# Shaping a minibinder against a DHHA1 domain protein

The target was a DHHA1 domain-containing protein from Nitrososphaerota, possibly just one domain of it. Its site combined a helical face with neighboring glycine-rich strands and loops.

Target sequence: MEENSPTMLNSCGRINKSGVGIAICMGDRNVMLQEGEKILSEYRSMIREYMNVLSNERWRTNNMENCVMVNAQGLVPETMTGTISSLIAGSPKNSGKIVILRTDGSEGTIKFSSRKSASCKNSINLSQLMRGGAEQFDGIGGGHEAAAGAKITKDKLDGFLDYLESNVTKMPDRDSNQ

The binder had 67 residues, with a loop joining two helices.

Starting sequence: DRMTREERRELRMEELLATIIAMDAYFDAEFENGSGDESSEEGDAKAEEWTTAAPEYVAALEAEDEE

Folding the sequences together gives this model.
Amino acid sequence: MEENSPTMLNSCGRINKSGVGIAICMGDRNVMLQEGEKILSEYRSMIREYMNVLSNERWRTNNMENCVMVNAQGLVPETMTGTISSLIAGSPKNSGKIVILRTDGSEGTIKFSSRKSASCKNSINLSQLMRGGAEQFDGIGGGHEAAAGAKITKDKLDGFLDYLESNVTKMPDRDSNQ
Amino acid sequence: DRMTREERRELRMEELLATIIAMDAYFDAEFENGSGDESSEEGDAKAEEWTTAAPEYVAALEAEDEE
């Protein structure tokens, strides 16, 4: 009896091997459909719960003109920050905005994920935003201009939040006016 | 072998979610490597994949909530 190839499993990303237990194979959809349907169904249930809690606990969300900042600490696991931020950025109510979501990371860190909504016209480079802040606050950061992240220690959180808010509020709608 | 409407919807939701997770895993790898290609063709292609998947997933999720 032949097992699944270890190489296929090694080439698959694992979202979280601890509390969530989700393994997603990027290169083999047939295997994903047969064994992953329960895992994806449970993952969808967690997403639904997290999105509902985020919507109901309004204190977590700071709606600004060009940006939605979301505090998911104590709720969303580190391994799901990208997925949840992408879905928030896909919501029509956030169209045109940048989404920045944070949650508790490993070893006393805070993990940030940022995403431009599909209709975002803002020219900000999220990789440069996250890298610049992370360098200033002794963390790591970077990514793509439309999707980037950072990880900083918790004692640097307030300073990093001030940095982010300052940089996103300095982007007036000059490109969209007259 | 025909699938029901509910089975087709569930399969589509799973496909959309898998696409979003794969895209997010790609950007996490760029970020954690510290090199981030701020505007690469591969990164642009990955960002484009989510432009339809995430809004469609959210719309479907909201439709379930209205039930």

All structures and binding effects here were computed, not observed. Every swap was made in the binder, on the best design so far, called the baseline.

## The binder's helices

Our model estimated that the first trial, Glu30Val with Thr51Asn, did not change binding. Asn51 rested on target Ala118 as threonine had, and Val30, like glutamate, only grazed target Gly143. Binder Glu38 lost its hydrogen bond to target Gln128 at no apparent cost.

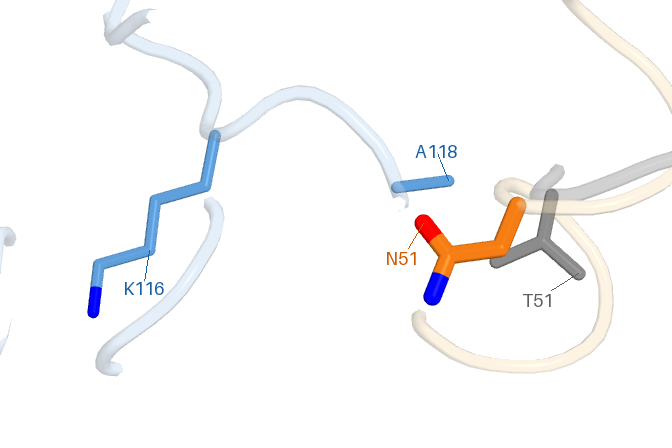
Thr51Asn near target Lys116 and Ala118, with the old side chain gray, the new one orange and target residues blue. Here and below, any dashes link polar atoms that lie close in one sampled model; some don't hold up in repeat predictions, and the text doesn't count them.

The variant with Glu14Arg, Ala54Thr and Glu64Ile kept about the baseline's predicted strength. Arg14 removed a like-charge pairing with target Glu37, while Ile64 gave up salt bridges to target Arg44 and Arg48, so gain and loss may have cancelled. Thr54 settled against target Ser86. The starting design remained the baseline.

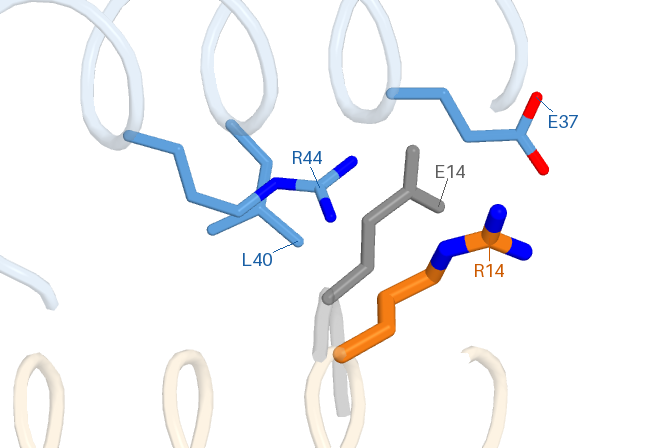
Glu14Arg beside target Glu37, Leu40 and Arg44.

After Leu17Lys, Asp28Leu and Ser40Ala, the binder was predicted to hold on far more loosely, with no reliable placement. Leu17 had lain against target Tyr43, Arg44 and Ile47, a largely greasy patch where lysine's charge would plausibly be unwelcome. Leu28 also could not replace aspartate's salt bridge to target Lys111.

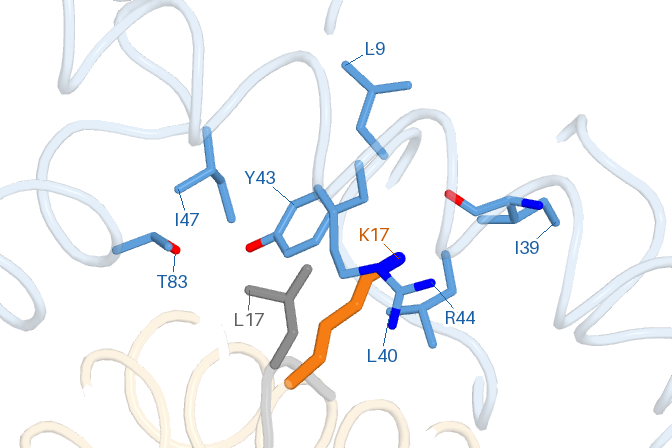
Leu17Lys among target Leu40, Tyr43, Arg44 and Ile47.

The model said Glu14Asn, Ile21Phe and Asp24Ser strengthened the interface. Asn14 shed the like charge near target Glu37 and hydrogen-bonded to target Arg44. The larger Phe21 reached beyond target Tyr43 to Ile22, Leu40, Met80 and Thr83, probably filling that hydrophobic surface better. Ser24 gave up a salt bridge to target Arg115 but bonded to the backbone of target Gly82 and Thr83. All three entered the baseline, their individual shares unknown.

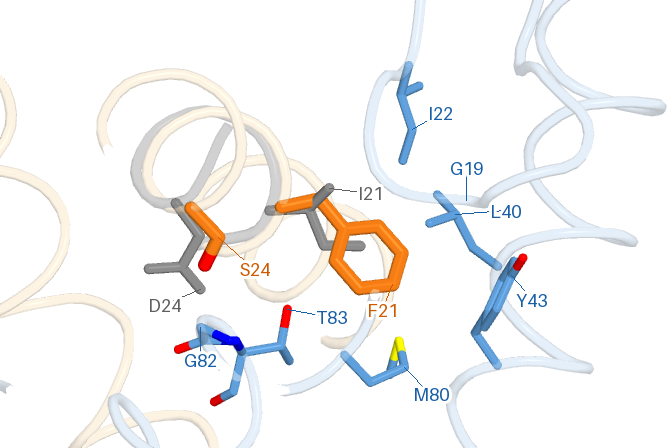
Ile21Phe and Asp24Ser against target Leu40, Tyr43, Met80, Gly82 and Thr83.

Scoring Phe31Ala, Trp50Asp and Ala54Ser suggested far poorer binding, and no dependable pose emerged. Phe31 had covered the target's strands around Gly141 and Gly149, Trp50 had leaned on target Ser86 and Arg115, and Ala54 on target Leu87. This trial alone could not say which change mattered.

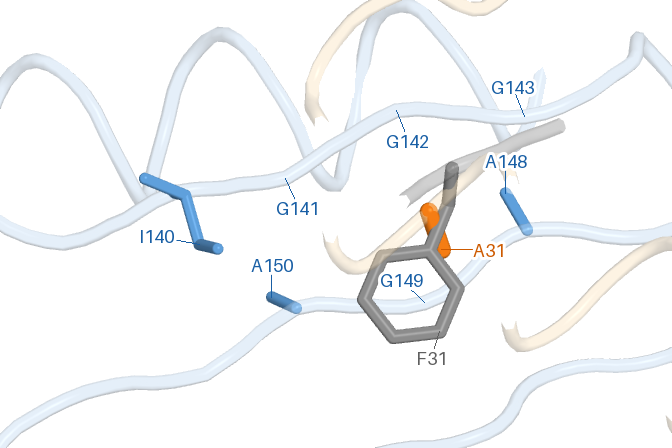
Phe31Ala over target Ile140, Gly141, Gly142, Gly149 and Ala150.

Scoring of Gly43Leu with Thr51Asp placed the pair below the baseline. Leu43 made firmer contact with target His144 than glycine had, and Asp51 stayed on target Ala118, so the contacts did not explain the drop.

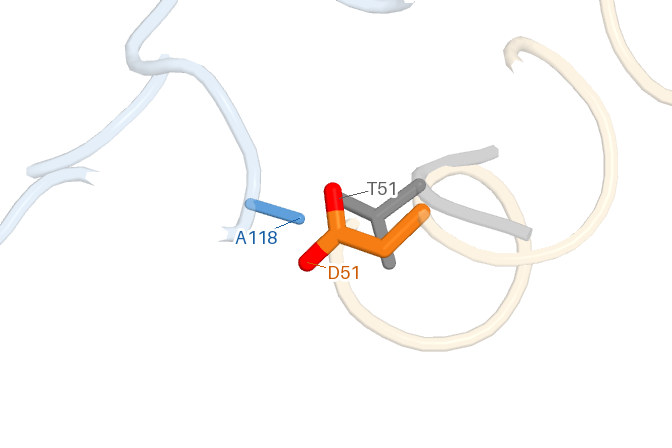
Thr51Asp next to target Ala118.

Our model estimated that Ser24Val with Leu61Ser greatly diminished binding, leaving the pose uncertain. Valine has no hydroxyl to offer the backbone of target Gly82 and Thr83, and its branching may have crowded them. Ser61, meanwhile, removed the leucine that had rested along target Arg48.

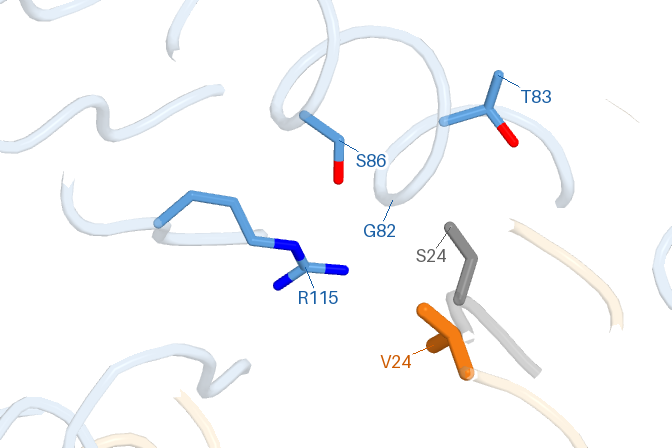
Ser24Val, laid onto the earlier pose, near target Gly82, Thr83, Ser86 and Arg115.

## The connecting loop and its flanking helices

The variant with Glu30Arg, Gly36Ser and Val58Glu lost a great deal of predicted strength against the baseline. Val58 had touched target Leu87 and Ser91, but Glu58 kept only the serine, perhaps because a carboxylate suits a leucine neighbor poorly. Arg30 found no lasting partner, and a new hydrogen bond from Ser36 to target Arg131 did not compensate.

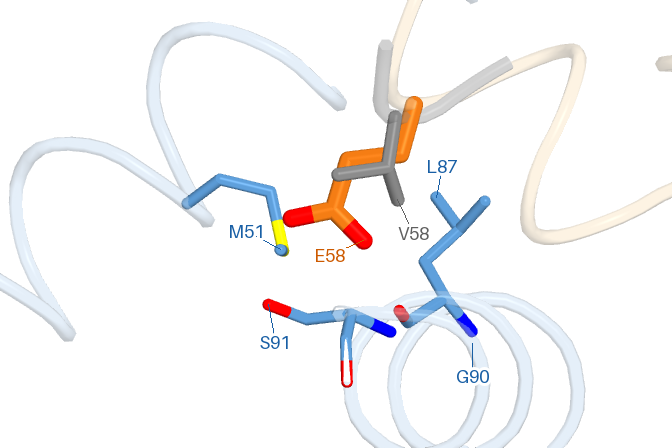
Val58Glu near target Met51, Leu87, Gly90 and Ser91.

After Glu10Lys, Glu30Pro and Asp37His, the modelled hold was looser than the baseline's. Yet Lys10 gained a salt bridge to target Glu37, and His37 a backbone hydrogen bond to target Gly143. Pro30 lost glutamate's faint contact and may have strained helix 1, since proline lacks the backbone NH a helix uses.

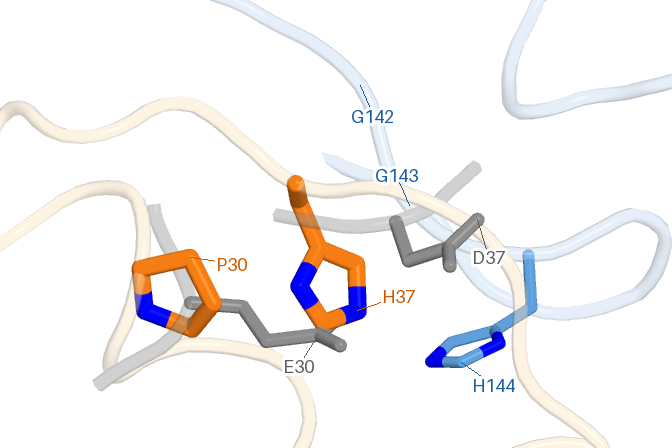
Asp37His and Glu30Pro near target Gly142, Gly143 and His144, with the old binder laid onto the new pose.

The model said Glu10Ala with Trp50Asp strengthened the interface. Ala10 skimmed target Arg44 just as glutamate had. Asp50 traded tryptophan's packing for a hydrogen bond to target Ser86, which binder Ala54 now touched too. A small polar group may suit this spot near target Arg115, though neither swap was tested alone. Both joined the baseline, so Trp50Asp was unlikely to have been the sole cause of the earlier drop.

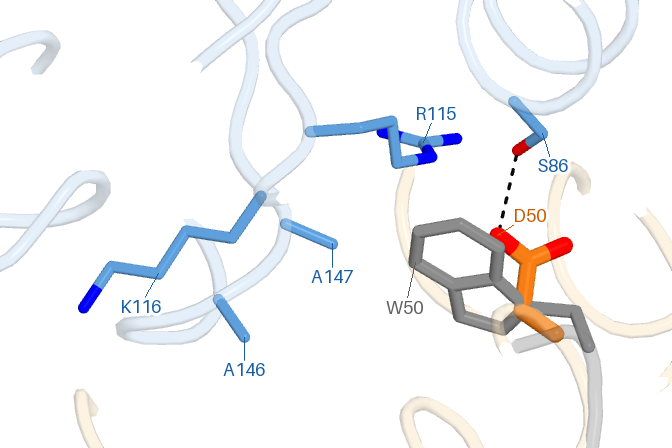
Trp50Asp beside target Ser86, Arg115 and Lys116.

Scoring Asn33Ser with Gly36Glu suggested much poorer binding. Neither new residue held a target contact, but the pose moved, breaking hydrogen bonds from binder Asn14 to target Arg44 and from binder Asp44 to target His144. Both replacements of Gly36 had now accompanied large losses, so the loop may need glycine's backbone freedom.

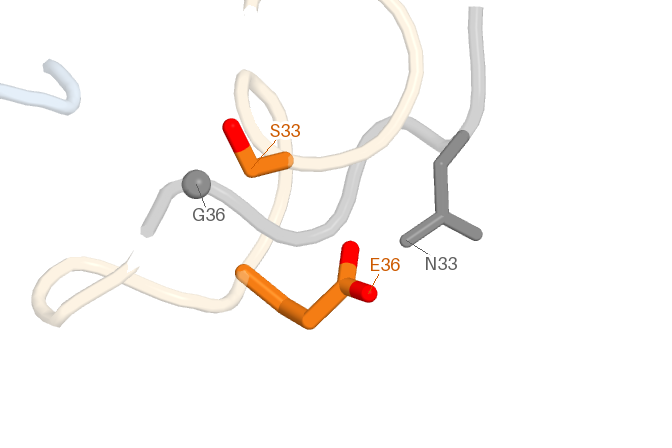
Gly36Glu and Asn33Ser, with the old binder laid onto the new pose and no target residue close enough to draw.

Scoring of Glu38Asn with Asp65Trp placed the pair far below the baseline. Glu38 had tied the loop to target Gln128, Arg131 and Glu145, whereas Asn38 managed only a backbone hydrogen bond to target His144. Trp65 lay on target Arg48 and Met51 but forfeited the salt bridge to that arginine. Losing acidic partners for both arginines was a likely cause.

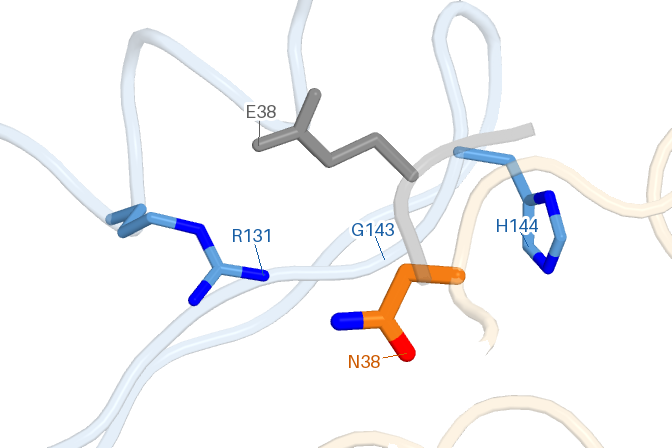
Glu38Asn near target Arg131, Gly143 and His144, with the old binder laid onto the new pose.

Our model estimated that Asp37Val with Ala54Ser sharply diminished binding, and it could not place the binder with confidence. Asp37 had only brushed target Gly143 and His144, so any role was probably in shaping the loop. Ala54 had sat against target Ser86 and Leu87. Serine there had now featured in two large losses, while threonine had been tolerated, hinting that a methyl group mattered.

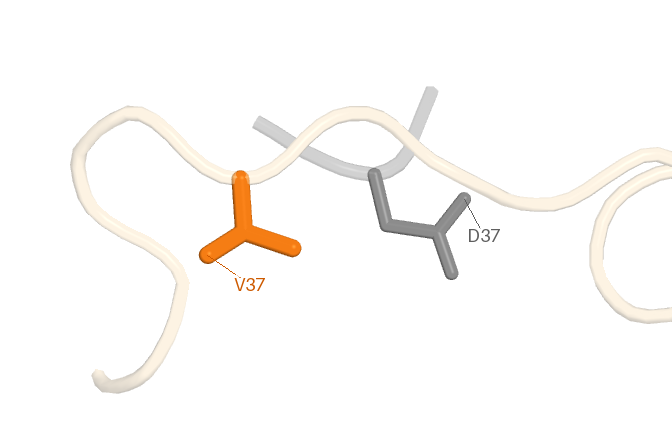
Asp37Val, laid onto the earlier pose, with no target residue close enough to draw.

## Helix 1 and the target's strands

The variant with Ile20Lys, Glu30Arg and Pro55Gln lost much of the baseline's predicted strength and had no trustworthy pose. Ile20 had packed against target Thr83 and Pro55 against target Gly90, close contacts that long polar side chains might fit badly. Arg30, present in an earlier large loss, was also a suspect.

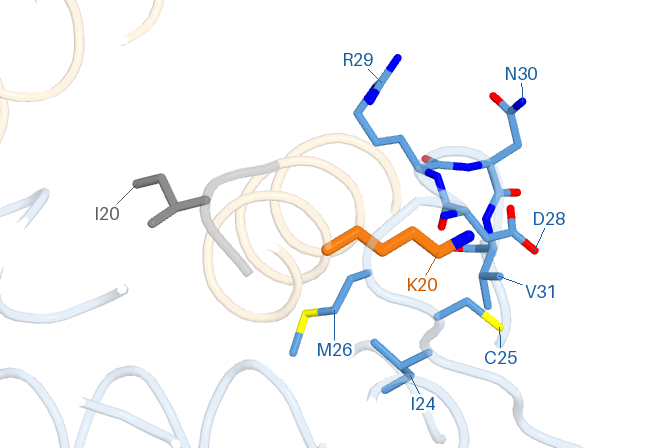
Ile20Lys, laid onto the earlier pose, with target Ile24, Cys25, Met26 and nearby residues.

After Glu30Val, Phe31Ala and Asp50Met, the binder was expected to hold on about as tightly as the baseline. Ala31 retained only target Gly142 and Gly149, but Val30 now pressed on target Gly143, possibly compensating. Met50 replaced the hydrogen bond to target Ser86 with packing. Neither the ring at 31 nor the acid at 50 appeared essential.

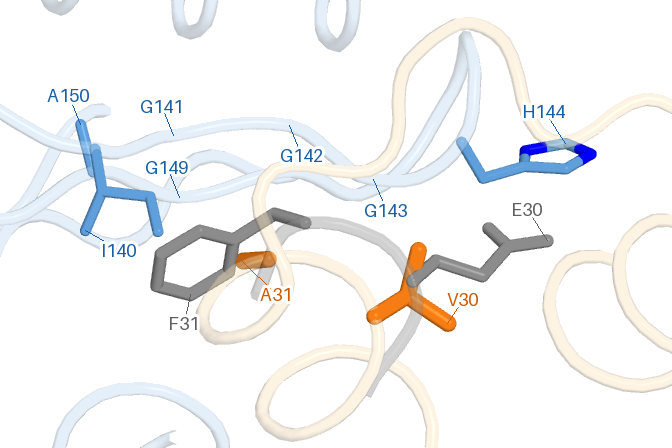
Phe31Ala and Glu30Val over target Gly141, Gly142, Gly143 and Gly149.

The model said Phe21Val, Phe31Met and Asp44Arg left the interface about as strong. Val21 touched only target Tyr43, Met31 covered much of phenylalanine's footprint, and Arg44 in the binder lost aspartate's hydrogen bonds to target His144. A new salt bridge from binder Glu32 to target Lys151 may have offset these losses. The baseline stayed.

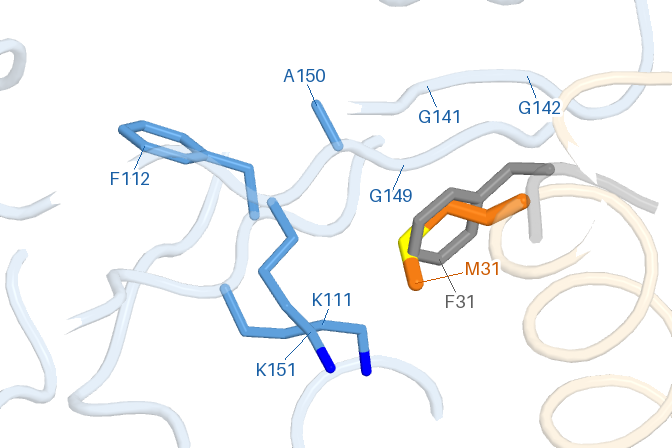
Phe31Met against target Lys111, Gly141, Gly149 and Ala150.

## The whole interface

The best design carried Glu10Ala, Glu14Asn, Ile21Phe, Asp24Ser and Trp50Asp. It was predicted to bind far better than the start, with a confidently modelled interface.

Final sequence: DRMTREERRALRMNELLATIFAMSAYFDAEFENGSGDESSEEGDAKAEEDTTAAPEYVAALEAEDEE

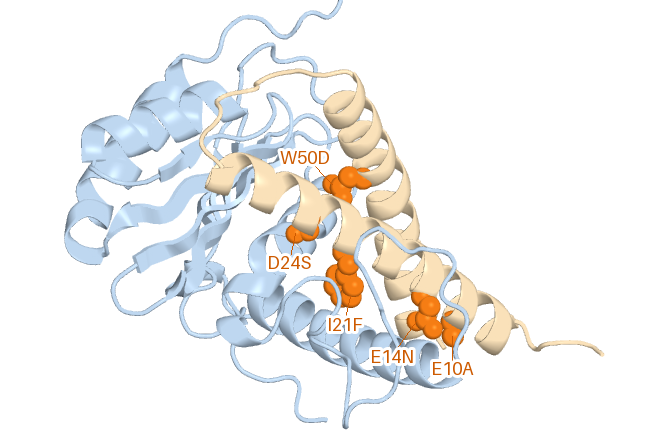
The final complex, with the target pale blue, the binder pale orange and side chains changed from the start as orange spheres.

The predictions favored nonpolar binder residues at 17, 20 and 21 against target Leu40, Tyr43, Ile47 and Thr83, and at 54, 58 and 61 along target Leu87 and Arg48. They favored neutral Asn14 by target Arg44, small Ser24 by target Gly82, and acids at 28, 38 and 65 facing target Lys111, Arg131 and Arg48. Binder position 31 accepted nonpolar side chains of several sizes, and 50 accepted aspartate or methionine.

Because swaps came in groups, the warnings were inferences. The predictions argued against charges at binder positions 17, 20 and 58, valine at 24, arginine or proline at 30, serine at 54, and replacing Gly36, Asp37 or Glu38 in the loop.